# Nanobody mutations against a Dabb family protein

The target is a Dabb family protein from Clostridia.

Target sequence: MVKHIILWKLKEEYNTDEVKNGIKEGLEGLMGNIPGLLEISVQTEKLESSTADVMLYSVFEDEAALRGYAVHPSHVEVANSKVRPFTESRYCMDFSE

Starting nanobody, numbered sequentially along its chain: EVQLVESGGGVVQPGGSLRLSCVASRIIVEFVGMAWYRQTPGNQRDWLATINRNGRLYYADSVKGRFTVSRDNAKNTVYLQMNSLRPEDTALYYCRDLWWSYWGQGTLVTVSS

All structures and effects described here are computed, not measured.

## 1. Y58L and L98T

Together, Y58L in the binder's CDR2 and L98T in CDR3 are expected to hurt relative to the starting design. Y58 originally rests against target M31, and L98 against target M1 and L38. The variant cannot be placed reliably on the target. Shrinking both side chains may remove too much hydrophobic contact, but their effects cannot be separated.

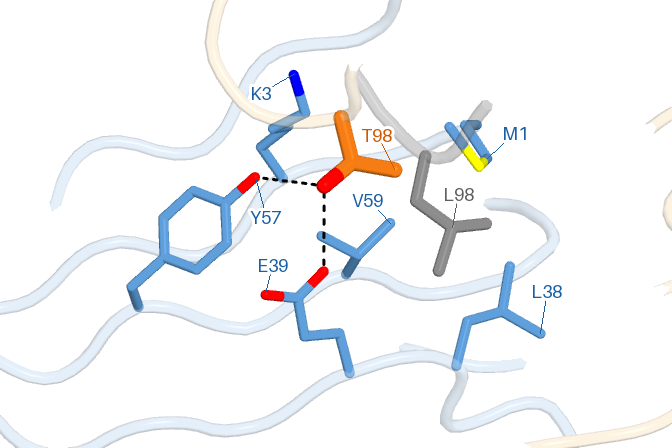
L98T near target M1, L38 and E39, with the old side chain in gray, the new one in orange and target residues in blue. In every panel, a dashed line is a polar contact in that particular model; only those that persist from model to model count as bonds in the text.

## 2. Y58F

Y58F alone is expected to help greatly. The ring keeps its contact with target M31 and now also lies against helix residue E28. Binder W47 shifts from target L38 to G32 and R56 settles against E28, although binder Y37 loses its hydrogen bond to E61 and L98 leaves M1. Without a hydroxyl to accommodate, the ring probably fits this patch more snugly. This design becomes the running best.

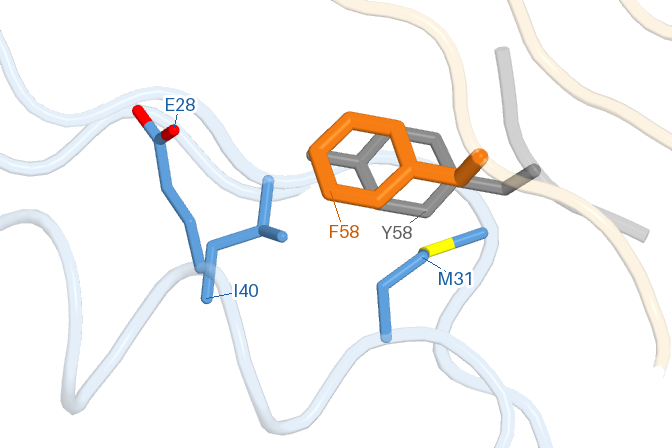
Y58F beside target E28, M31 and I40.

## 3. F58Y and W100Y

Pairing F58Y with W100Y in CDR3 is expected to hurt badly. Tyrosine at 58 keeps target M31, but both it and binder R56 stop packing against E28. Y100 only grazes target M1, whereas the tryptophan leaned on E97. Undoing the previous gain is the likely cause, though W100Y could contribute. Neither mutation is kept.

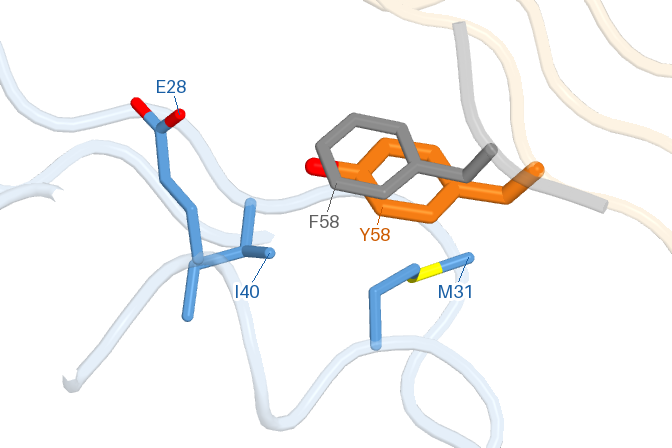
F58Y with target E28, M31 and I40.

## 4. T50V and F58L

The CDR2 mutations T50V and F58L are expected to hurt a great deal. In the running best, T50 sits loosely by target M31 and L38, while F58 covers E28 and M31. The variant has no dependable modelled position. Leucine may be a poor substitute for the flat ring, but the loss of the threonine hydroxyl could also matter.

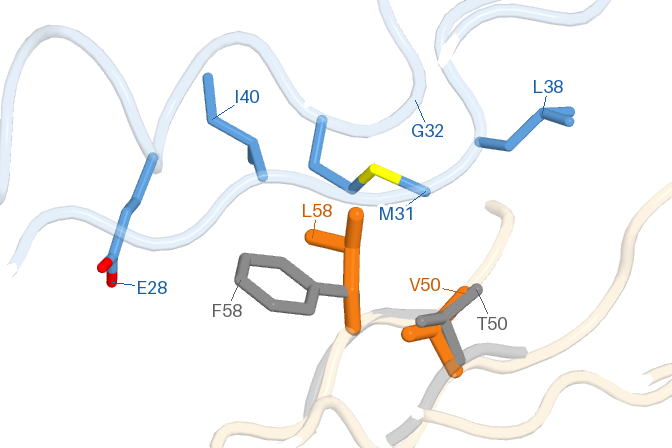
F58L and T50V laid onto the earlier design's pose, near target E28, M31 and L38.

## 5. R96Y

R96Y, in CDR3, is expected to hurt. Arginine forms a salt bridge with E61 in a target loop, while the uncharged tyrosine rests against target M1 instead. Binder W100 also loses contact with target E97. The new packing apparently does not make up for the charge pair, and R96 stays.

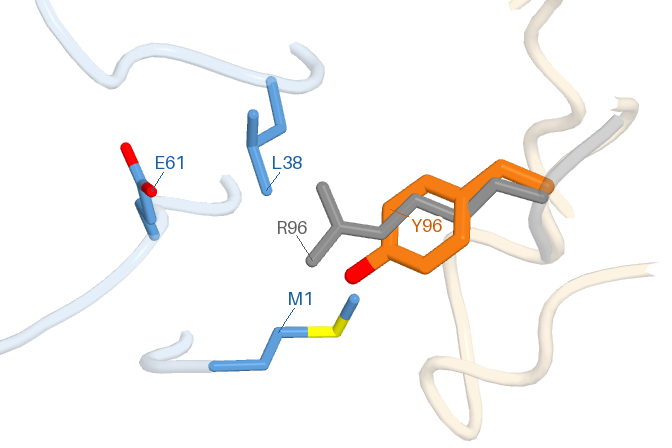
R96Y among target M1, L38 and E61.

## 6. N54D and F58I

With N54D and F58I in CDR2, the change is expected to hurt severely. N54 only skims target strand residues S41, V42 and Q43, whereas D54 puts a negative charge near target E28. I58 retains M31 but not E28, and binder R56 loses its salt bridge to target E25. Some contacts form, including binder Y37 with E61, yet charge repulsion and the missing ring could each outweigh them. Both mutations are dropped.

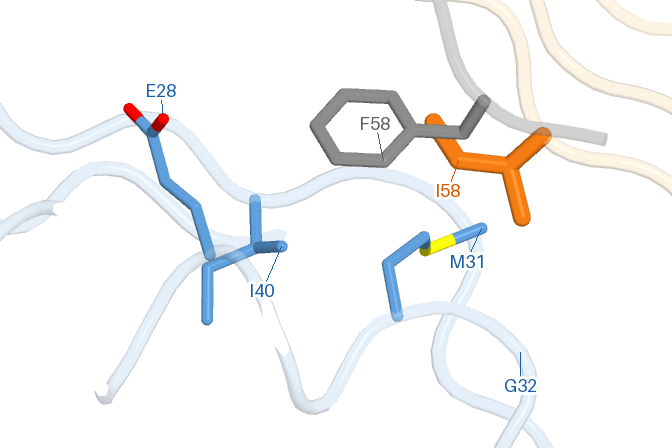
F58I next to target E28, M31 and G32.

## 7. R53K and W99Y

Combining R53K in CDR2 with W99Y in CDR3 is expected to hurt. K53 reproduces the arginine's backbone hydrogen bond to target E39 and its contact with Y57. Y99 keeps the backbone hydrogen bond to target K3, but no longer lies against K3 or Y57. That lost packing is the more visible explanation, though neither mutation is tested alone. The running best is unchanged.

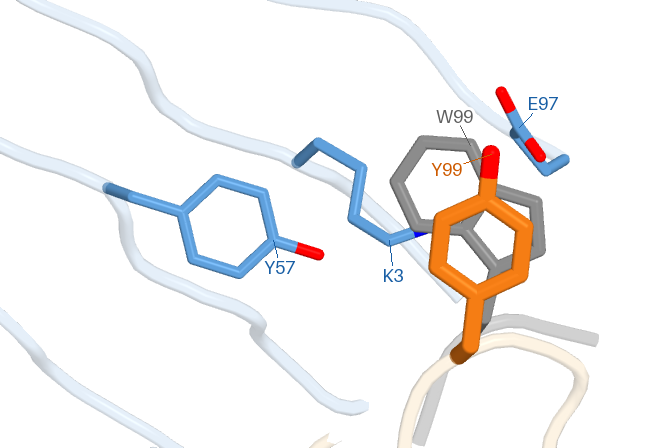
W99Y by target K3, Y57 and E97.

## 8. F58Y and W99F

F58Y together with W99F is expected to hurt considerably. As in design 3, binder residues 58 and 56 stop packing against target E28. F99 holds the backbone hydrogen bond to target K3 but gives up the side-chain contacts with K3 and Y57. Binder Y37 and W47 regain their starting contacts with E61 and L38, which suggests a slide back toward the original arrangement. The pair is not kept.

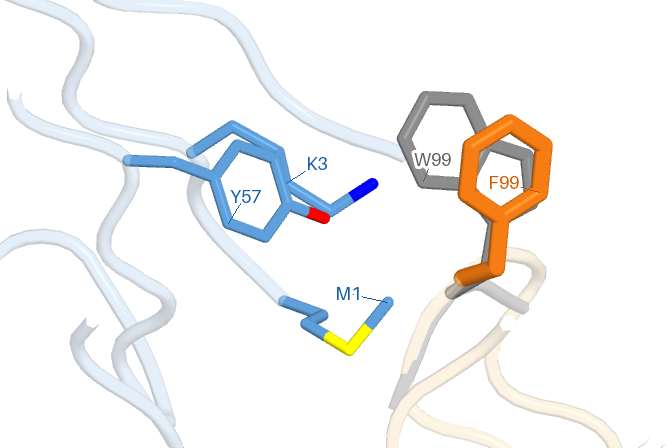
W99F near target M1, K3 and Y57.

## 9. I28P and S101G

I28P in CDR1 and S101G in CDR3 are jointly expected to help. Binder position 28 makes no lasting contact with the target before or after. G101 largely gives up the serine's contact with target M1, and binder R96 now rests against that methionine. These contacts explain little of the gain. Proline restricts a backbone and glycine frees it, so altered loop shapes may be responsible. Both mutations enter the running best.

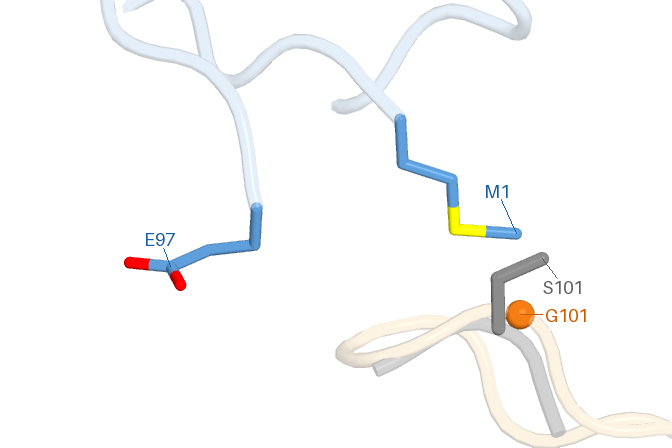
S101G beside target M1 and E97.

## 10. N54L and L57P

The CDR2 pair N54L and L57P is expected to help. Where asparagine only brushed the target strand, L54 settles against S41 and Q43. Binder position 57 stays clear of the target. Binder G33 gains a backbone hydrogen bond to target E39 and T50 bonds to the backbone of L38, while R56 stops packing against E28. Leucine may fill space along the strand and proline may steady the loop, but the credit belongs to the pair. This is the new running best.

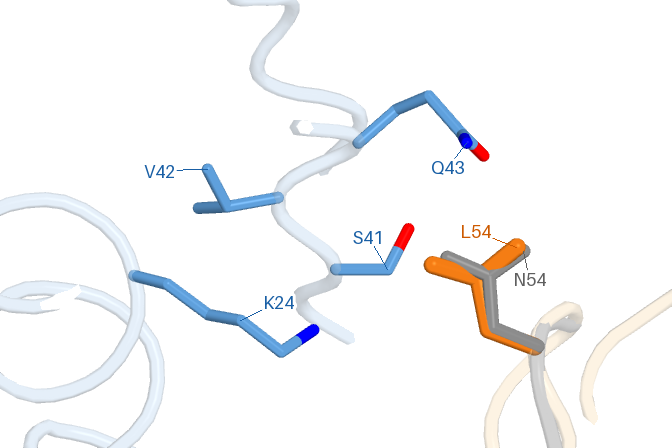
N54L alongside target S41, V42 and Q43.

## 11. L98I

L98I is expected to make little difference. Leucine contacts target L38 and E39, and isoleucine extends this to M1 and V59, while binder T50 loses its hydrogen bond to the L38 backbone. The gain and loss may cancel, with either aliphatic side chain suiting this largely hydrophobic spot. L98 is retained.

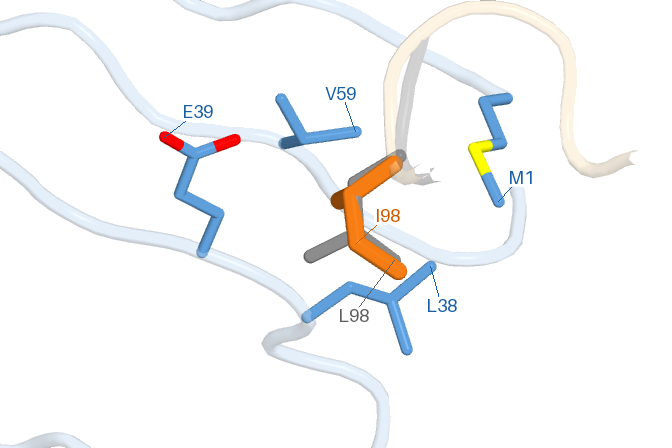
L98I among target M1, L38, E39 and V59.

## 12. W99F and W100Y

Making W99F and W100Y together is expected neither to help nor to hurt. W99 lies against target K3, Y57 and F95; F99 contacts K3 and E97 and preserves the backbone hydrogen bond to K3. Y100 sits only loosely by target M1 and E97, and binder G33 and T50 lose their hydrogen bonds. Unlike in designs 7 and 8, the smaller ring at 99 still packs against K3, which may be why it is tolerated. Both tryptophans stay.

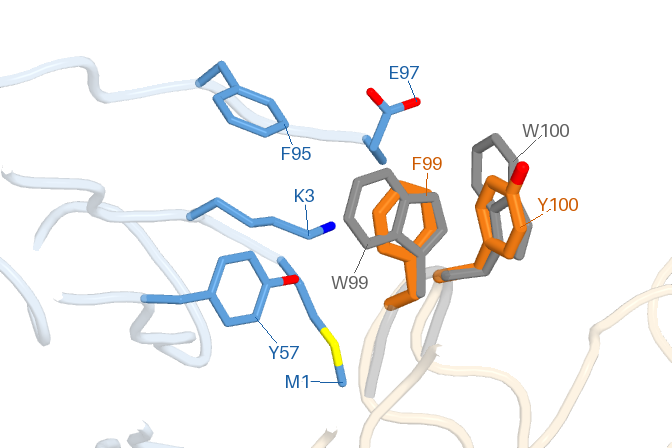
W99F and W100Y near target K3, Y57, F95 and E97.

## 13. L54F and L98Y

Introducing L54F and L98Y is expected to hurt. F54 keeps target S41 but loses Q43. Y98 adds target M1 to the leucine's contacts with L38 and E39, while binder T50 loses its hydrogen bond and W99 leaves target Y57. Similar losses are tolerated in design 12, so the contacts give an incomplete explanation. Either ring may be too bulky, and both leucines remain.

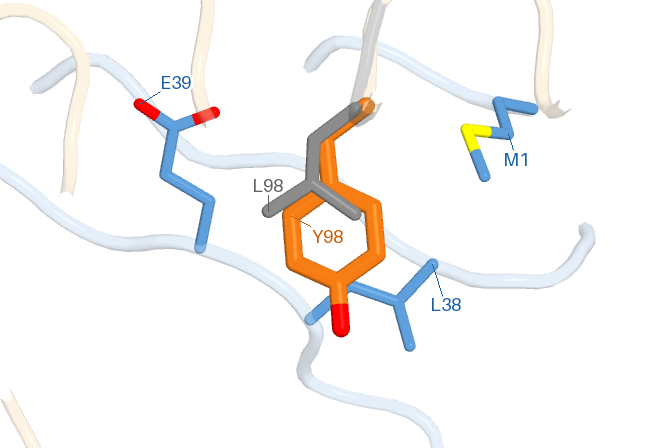
L98Y with target M1, L38 and E39.

## 14. R56K and W100S

R56K in CDR2 plus W100S in CDR3 is expected to have no real effect. Lysine preserves the salt bridges with target E25 and E28, without the arginine's close approach to positively charged K24. S100 gives up target E97 and hardly reaches M1, suggesting that the large ring contributes little. The running best stands.

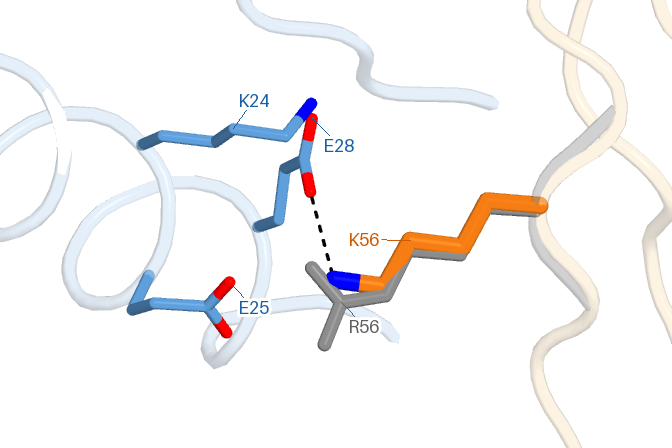
R56K facing target K24, E25 and E28.

## 15. R56K

On its own, R56K is expected to be about neutral. The salt bridges to target E25 and E28 again survive, the closeness to K24 disappears, and binder F58 picks up target I40. Positive charge appears to matter more than which side chain supplies it. R56 is kept.

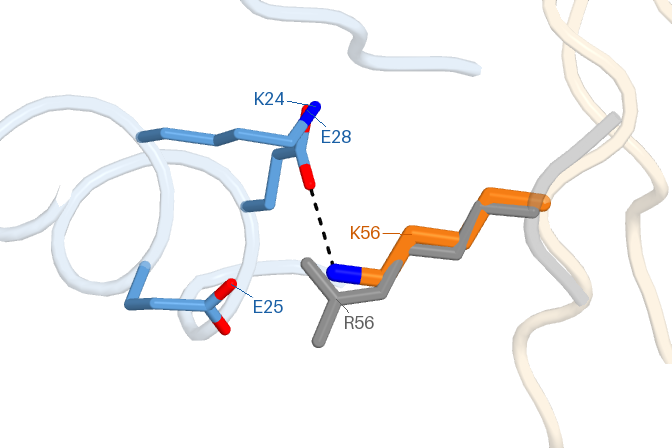
R56K near target K24, E25 and E28.

## 16. W100R

W100R is expected to leave things much as they are. Tryptophan leans on E97, the target's last residue, while arginine only skims M1 and E97 and forms no salt bridge. Together with designs 12 and 14, this suggests a permissive position. The mutation is not carried forward.

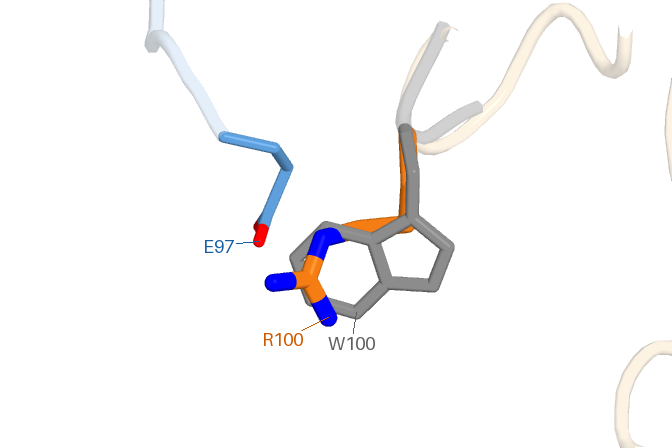
W100R beside target E97.

## What this target wants from a binder

Design 10 is the best overall, carrying I28P, N54L, L57P, Y58F and S101G. It is predicted to be far better than the start, with a confidently modelled interface.

Final sequence: EVQLVESGGGVVQPGGSLRLSCVASRIPVEFVGMAWYRQTPGNQRDWLATINRLGRPFYADSVKGRFTVSRDNAKNTVYLQMNSLRPEDTALYYCRDLWWGYWGQGTLVTVSS

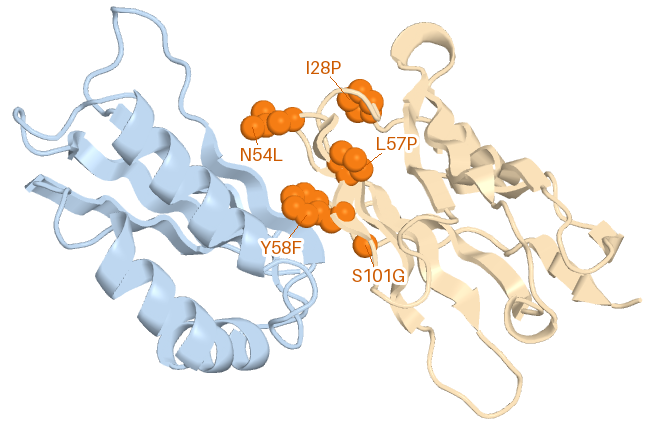
The final complex, with the target in pale blue, the binder in pale orange and side chains that differ from the start as orange spheres.

The predictions most clearly favor phenylalanine at binder position 58, against target E28 and M31, with W47 alongside on M31 and G32. They also favor positive charges facing the target's glutamates: R96 for E61, and arginine or lysine at 56 for E25 and E28.

Along the target strand from L38 to Q43, binder G33, T50, N52 and R53 supply hydrogen bonds involving backbone atoms. Medium-sized aliphatic side chains suit this stretch, with leucine at 54 and leucine or isoleucine at 98. Binder position 99 appears to need a ring that stays against target K3, whereas 100 accepts varied side chains. P28, P57 and G101 may help through loop shape, though each is favored only as part of a pair.

The predictions argue against tyrosine at binder position 58 or 96. With less certainty, because these mutations come in pairs, they also disfavor aliphatic residues at 58, a negative charge at 54, and aromatic rings at 54 and 98 together.